# Fitting a nanobody to a PepSY domain

The starting design is a 113-residue nanobody (VHH) that sits across a helical stretch and a nearby loop of its target, a PepSY domain-containing protein from unclassified Candidatus Bathyarchaeota. No experiment stands behind the structures or binding outcomes here; all are computed predictions.

Target sequence: MTQKSLADSVERERSQAEAGAREFIKQKHSRVERIFLRTVYRERNTWVLHGEVQFKRAYFFGAERSFRLQINPETGEVASYEEHAVSRRNEVK

Starting nanobody: EVQLVESGGGVVQPGGSLRLSCVASRIGYSLPLMAWYRQTPGNQRDWLATIFVDGYRGYADSVKGRFTVSRDNAKNTVYLQMNSLRPEDTALYYCRDQINGYWGQGTLVTVSS

Folding the sequences together gives this model.
Amino acid sequence: MTQKSLADSVERERSQAEAGAREFIKQKHSRVERIFLRTVYRERNTWVLHGEVQFKRAYFFGAERSFRLQINPETGEVASYEEHAVSRRNEVK
Amino acid sequence: EVQLVESGGGVVQPGGSLRLSCVASRIGYSLPLMAWYRQTPGNQRDWLATIFVDGYRGYADSVKGRFTVSRDNAKNTVYLQMNSLRPEDTALYYCRDQINGYWGQGTLVTVSS
């Protein structure tokens, strides 16, 4: 496999993992306004994505969630998913 | 809550073709990232093909060039076109919602002369 061919394969895997993650988040939530993929990296046969989802303010006042998603980019299988509310109380006060 | 129903399985000679369908039964449910698997007795289900919502398609090496996955969102249906079938393709075929983890009940494909 050439250097260019290998780089194209990795970039395609990343693109597929990101697409799958966005679809997953959109199916889990209604009224998604924005999805941020903060950290995206490969771990063996899967890709791990950390990010945040923001909801439309007219429907979710101040609602924002962070997530960690692990997906096989070839099969589209979600190996794990964790979602946490962004709490104002994780601040010292 | 969502039922996925496969159909189109049957008996076919080597070299033959079959088209499998997988339809979702729930109104308001839109097919997400969908995949096909198959299973032989005593073995785990093997991944075959995935179709992403944007139309990208992925295939296992064992079926690449012979099988084609496609979707019709208006009918909430995913298809698996199987060409150049071989006896080793004999299995119970399942569709799966890769996002929510729903499985169909399976449709049997038998390839024998």

Residues are numbered sequentially along each chain, without an antibody numbering scheme. On the helical side, the binder's P32 rests against target Q27, and its I99 against target F24 and Q27. From the binder's CDR2, F52 meets target Q16, V53 meets target E23, and Y56 lies along target R12 and Q16, hydrogen bonding to the latter.

On the loop side, binder L33 lies against target G76, and binder W47 covers target E74 and T75. The binder's T50 and Q98 hydrogen bond to the backbone of target T75, and its Y37 to target E77. Each trial alters the best design so far, called the parent, and is compared with it.

## CDR1 and CDR2 along the helical face

What does P to N at position 32, in CDR1, do? Predicted affinity rises sharply, and the variant becomes the parent. Proline leans on target Q27 but cannot donate a hydrogen bond, whereas asparagine forms one with target E23. An amide suits a carboxylate, which probably explains part of the gain. Packing also shifts: binder F52 picks up target G76 and binder Q98 picks up target E77, while binder V53 leaves target E23.

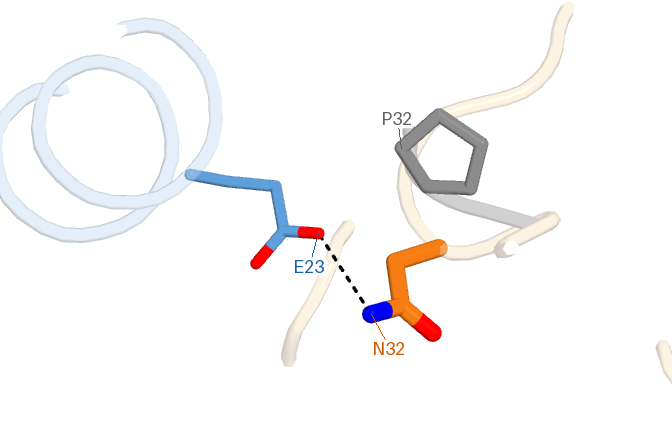
P to N at position 32 beside target E23, with the old binder laid onto the new pose, the old side chain gray, the new one orange and the target blue. Each close-up shows one of several predicted models, with close polar atoms joined by dashes; the description keeps to bonds found in a majority of the models.

How does V to W at position 53, in CDR2, fare? It is predicted to bind worse, so valine stays. Valine touches target A19, and tryptophan reaches both A19 and G20. Elsewhere, binder L33 gains contact with target G76, but packing is lost between binder Q98 and target E77 and between binder I99 and target E23. The bulky ring may win its extra contact by nudging CDR3 out of place.

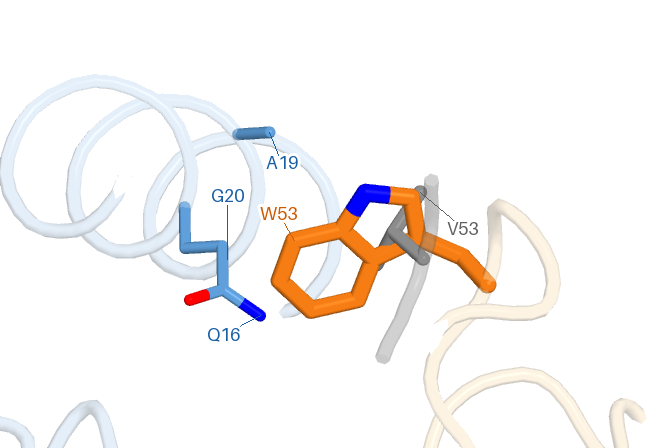
V to W at position 53, with target Q16, A19 and G20.

What follows from F to S at position 52? Predicted affinity falls steeply, and the parent stands. Phenylalanine spans target Q16 on the helix and G76 in the loop, while the serine variant has no reliably predicted binding position. A small hydroxyl side chain probably cannot fill the space between them.

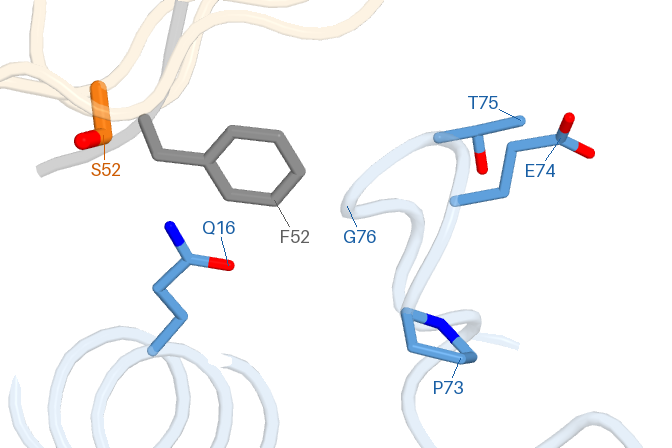
F to S at position 52, laid onto the parent's pose, with target Q16 and P73 to G76.

And F to K at position 52? This scores far below the parent and is dropped. The ring's contacts with target Q16 and G76 give way to an uncertain placement of the whole binder. Lysine has length, but a flexible, charged chain seems a poor substitute for a flat, nonpolar face.

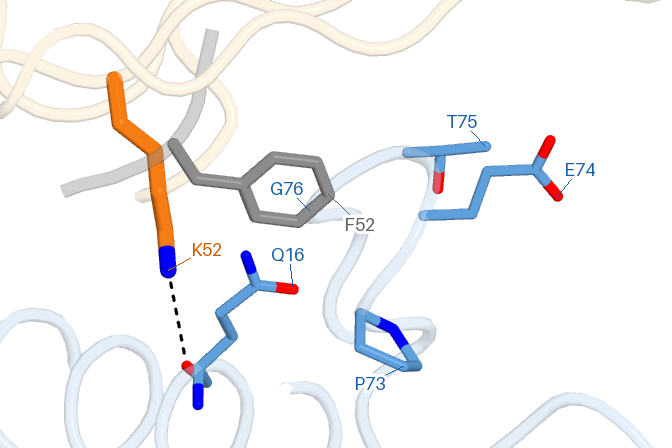
F to K at position 52, with target Q16 and P73 to G76.

What happens with N to D at position 32 together with V to A at position 53? The pair is predicted to impair binding severely, and neither is kept. In the parent, N32 hydrogen bonds to target E23 and V53 touches target A19; the variant yields no dependable complex. Aspartate could repel the glutamate, and alanine offers less surface for packing, but the trial cannot separate these effects.

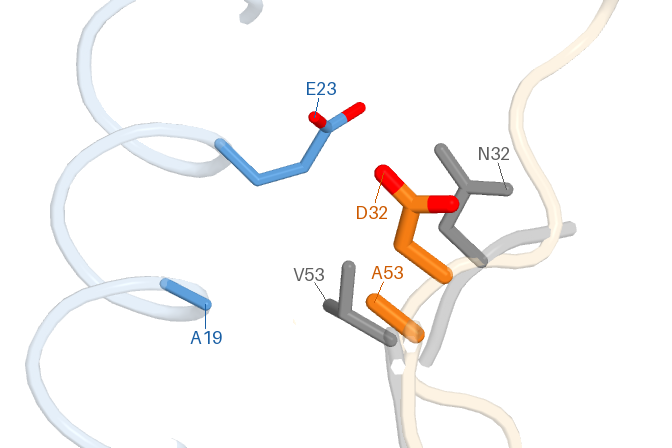
N to D at position 32 and V to A at position 53, laid onto the parent's pose, with target A19 and E23.

## CDR3 near target F24

What comes of I to L at position 99 with N to A at position 100? Together they are predicted to improve binding, and both pass into the new parent. Leucine keeps isoleucine's contacts with target G20, E23 and F24 but lets go of Q27. Alanine only grazes target Q27, to which the asparagine hydrogen bonds. Meanwhile, binder L33 settles against target G76 and binder V53 against target E23. A better overall fit may outweigh the lost bond, though neither substitution can be credited alone.

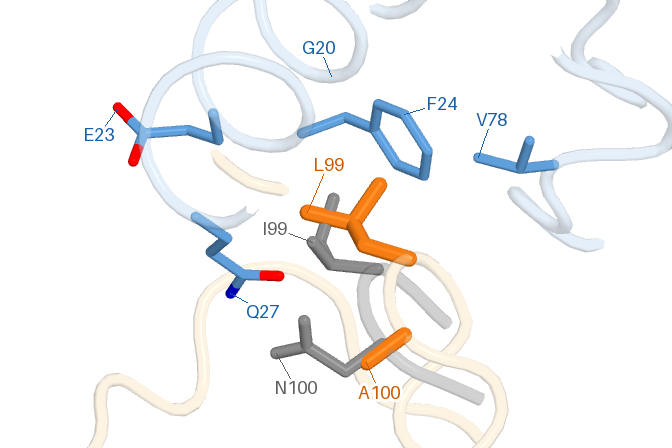
I to L at position 99 and N to A at position 100, with target G20, E23, F24 and Q27.

Where does L to M at position 99 lead? Predicted affinity falls a long way, so leucine remains. Methionine still meets target E23 and F24 but misses G20, and binder N32 loses its packing against target E23. Glycine leaves a shallow hollow on a helix, which a branched side chain may fill better than a slender, flexible one.

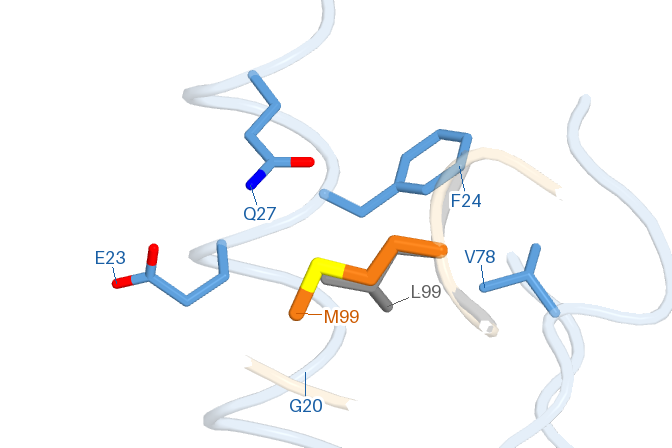
L to M at position 99, with target G20, E23, F24 and Q27.

## CDR2 and its neighbouring loops

How does F to S at position 52 behave now that the parent carries L99 and A100? It is again predicted to bind far worse and is discarded. With the ring against target Q16 and G76 removed, the binder cannot be placed with confidence. The altered CDR3 apparently does not compensate.

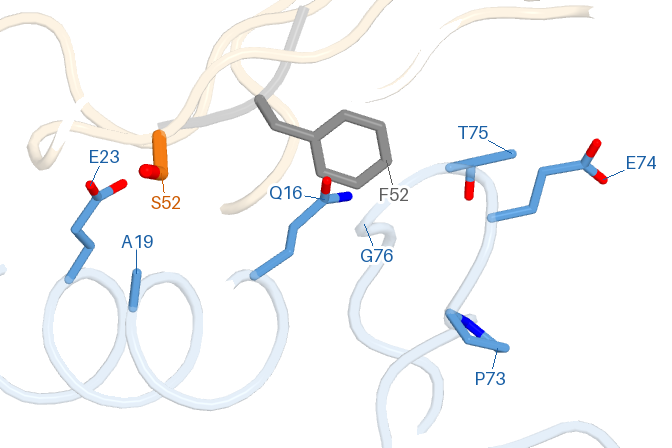
F to S at position 52, with target Q16, A19, E23 and P73 to G76.

What about F to N at position 52? The substitution is predicted to destabilize the complex greatly, and phenylalanine stays. No trustworthy arrangement emerges to show new contacts. An amide is planar, but probably too small and polar to replace the ring between target Q16 and G76.

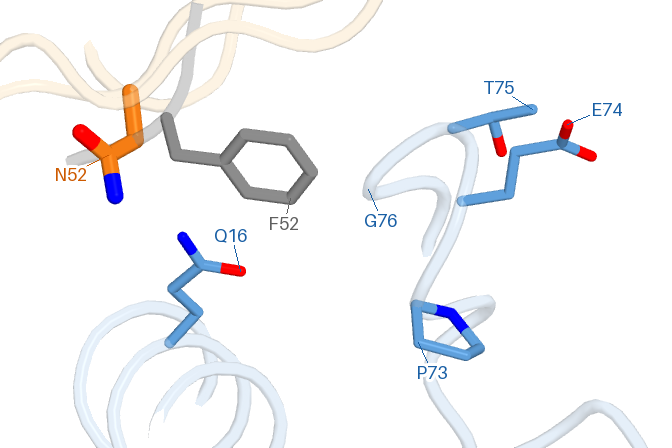
F to N at position 52, laid onto the parent's pose, with target Q16 and P73 to G76.

What if F to L at position 52 is combined with L to I at position 99? The variant scores far below the parent, which is retained. Its docking is too uncertain to say what survives of the packing on target Q16 and G76, or on target G20, E23 and F24. Earlier parents accommodate I99, so suspicion leans toward the lost ring, but neither substitution is tested alone here.

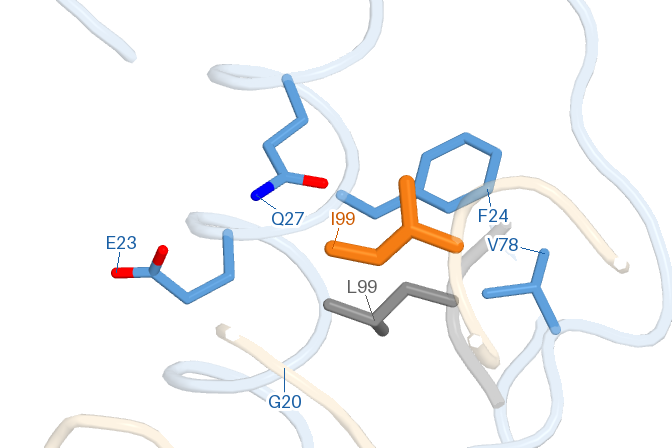
L to I at position 99, with target G20, E23, F24 and Q27.

What is the effect of S to R at position 30, in CDR1? Predicted affinity is essentially unchanged, and the parent keeps its serine. Either side chain merely brushes target Q27. This position seems to lie at the rim, where added size and charge find little to act on.

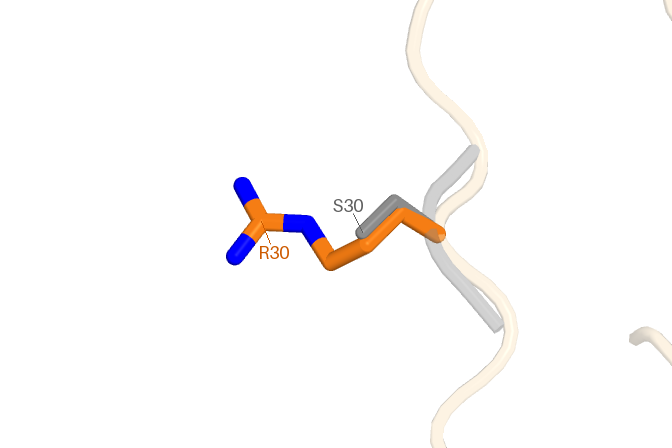
S to R at position 30, with no target residue near enough to be drawn.

How does V to I at position 53 turn out? It scores above the parent and takes its place. Isoleucine touches target A19 and E23 just as valine does, and the neighbouring binder residue D54 gains a hydrogen bond to target Q16. One extra carbon may snug up CDR2 without the disturbance that comes with tryptophan.

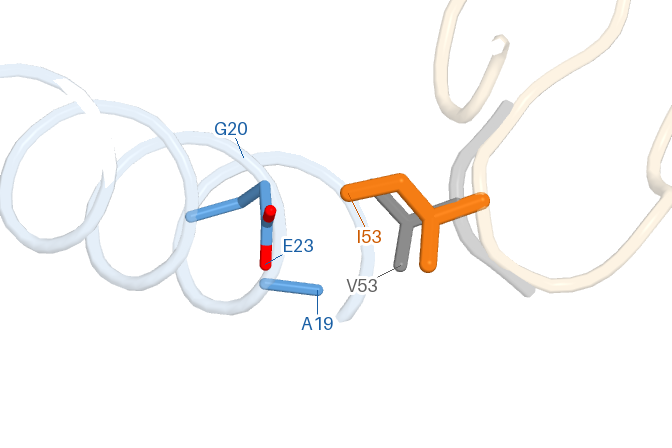
V to I at position 53, with target A19, G20 and E23.

What do L to F at position 33 and L to R at position 99 do together? They are predicted to impair binding heavily, and both leucines stay. Phenylalanine keeps the contact with target G76. Arginine forms a salt bridge with target E23 and reaches Q27, but abandons G20 and F24. Binder Y37 gains a hydrogen bond and packing with target E77, and binder A100 closes on target Q27.

Against these gains, the hydrogen bonds from binder N32 to target E23 and from binder Y56 to target R12 disappear, as does the packing of binder R96 on target E77. The new salt bridge apparently cannot repay such losses, although the blame cannot be assigned to either substitution.

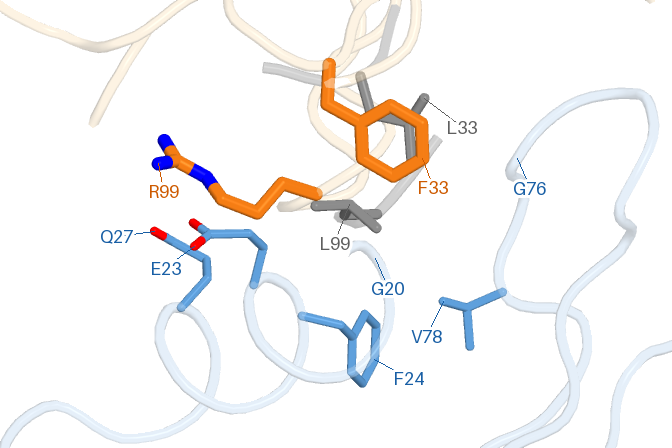
L to F at position 33 and L to R at position 99, with target G20, E23, F24, Q27 and G76.

## CDR2 beside target R12 and Q16

What does D to A at position 54 bring? Predicted affinity falls, and aspartate is retained. It lies against target Q16 and hydrogen bonds to it, whereas alanine makes no lasting contact with the target. The loss probably reflects that missing polar link, which a methyl group cannot supply.

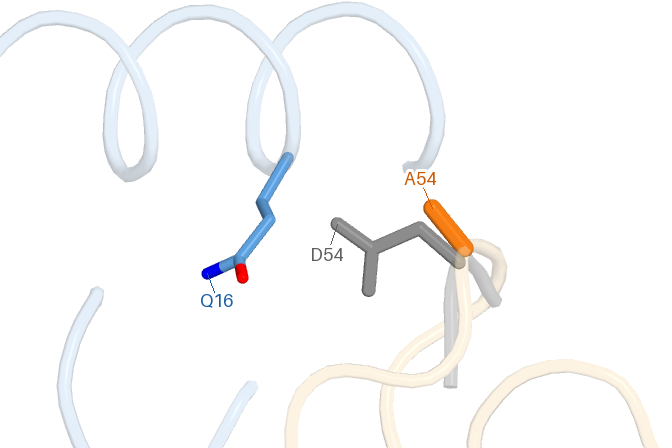
D to A at position 54, with target Q16.

And D to K at position 54? This variant is also predicted to bind worse and is set aside. Lysine hydrogen bonds to target S15, lies against Q16 and A19, and has a backbone-mediated bond with Q16. Binder Y37 also gains a bond to target E77. However, binder Y56 loses its bond to target R12, binder R96 its packing on target E77, and binder Q98 its backbone pairing with target V78. The local gains seem to come at the expense of the wider fit.

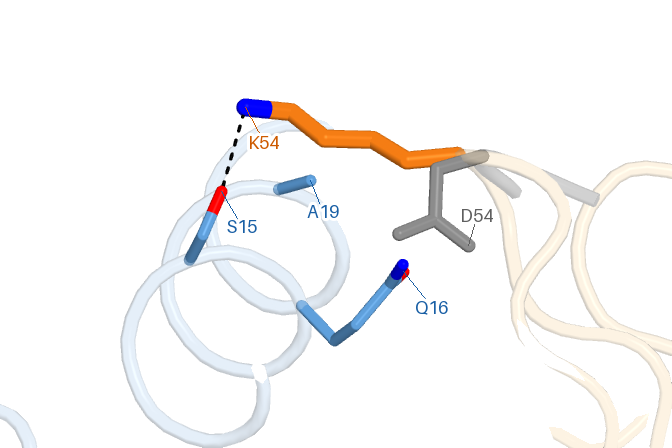
D to K at position 54, with target S15, Q16 and A19.

How does the complex respond to Y to R at position 56? Predicted affinity falls sharply, leaving the parent in place. Tyrosine lies along target R12 and Q16 and hydrogen bonds to R12, while arginine hardly reaches either. Losing the aromatic surface and placing a positive charge near another arginine are both plausible causes.

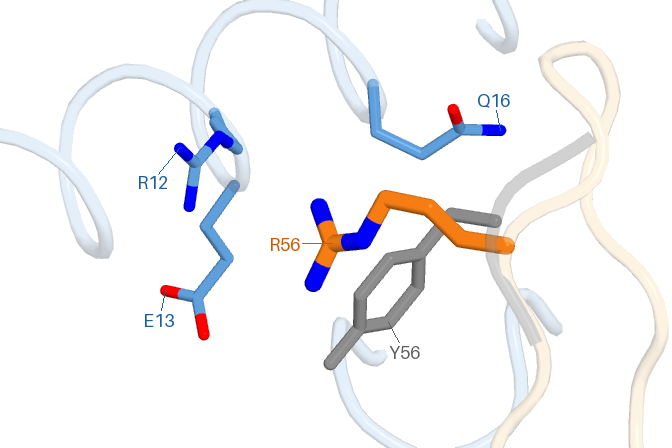
Y to R at position 56, with target R12, E13 and Q16.

## Around the target's loop

What results from R to I at position 96, in CDR3? It is predicted to destabilize the complex severely, so arginine stays. In the parent, this residue rests against target E77 and forms a salt bridge with it; with isoleucine, no convincing binding mode is found. A short, nonpolar side chain cannot pair with the carboxylate, which suggests that the salt bridge helps anchor the binder.

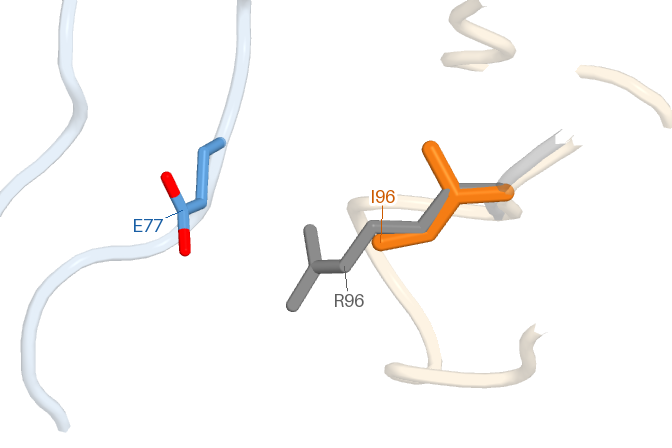
R to I at position 96, laid onto the parent's pose, with target E77.

How does L to T at position 33 compare? It scores far below the parent and is not carried forward. Leucine presses on target G76, while threonine only skims T75 and G76. Binder N32 also loses its hydrogen bond to target E23, and binder I53 and L99 lose their packing on target A19 and E23, respectively. Leucine's reach toward the loop may help seat the binder on the helix as well.

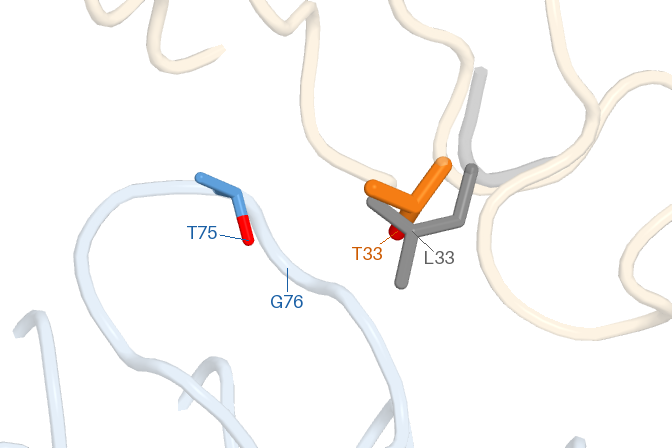
L to T at position 33, with target T75 and G76.

## The interface as a whole

The best design carries P to N at position 32, V to I at position 53, I to L at position 99 and N to A at position 100. It is predicted to bind far better than the starting nanobody, and its interface is modelled with confidence.

Final nanobody: EVQLVESGGGVVQPGGSLRLSCVASRIGYSLNLMAWYRQTPGNQRDWLATIFIDGYRGYADSVKGRFTVSRDNAKNTVYLQMNSLRPEDTALYYCRDQLAGYWGQGTLVTVSS

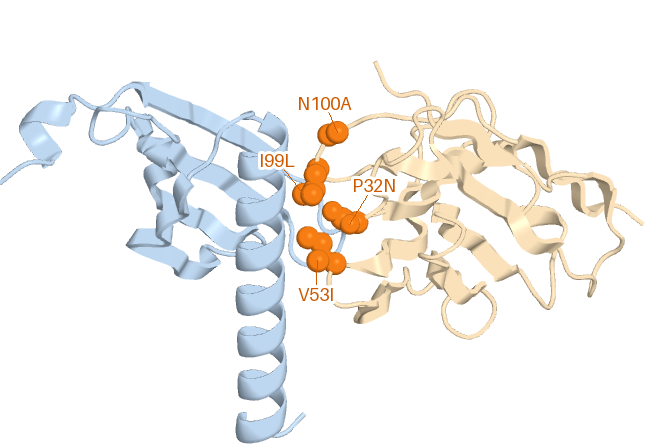
The whole final complex, with the target pale blue, the binder pale orange and the side chains that differ from the start as orange spheres.

The predictions favor a binder that holds the target's helix and loop together through closely fitted nonpolar side chains. These are a phenylalanine at position 52 spanning target Q16 and G76, a leucine at 33 on target G76, an isoleucine at 53 over target A19 and E23, and a branched residue such as leucine at 99 against target G20, E23 and F24.

Around that core, they favor matched polar partners: asparagine at 32 for target E23, aspartate at 54 for target Q16, tyrosine at 56 for target R12 and arginine at 96 for target E77. Binder W47, T50 and Q98 also hold the loop in the model, though no trial varies them.

The changes predicted to be costly are replacing the ring at 52, placing a very bulky residue at 53 or a short polar one at 33, using methionine at 99, giving up the aspartate at 54, putting arginine at 56 and removing the charge at 96. A new local contact is expected to help most when the rest of the binder stays seated on both helix and loop.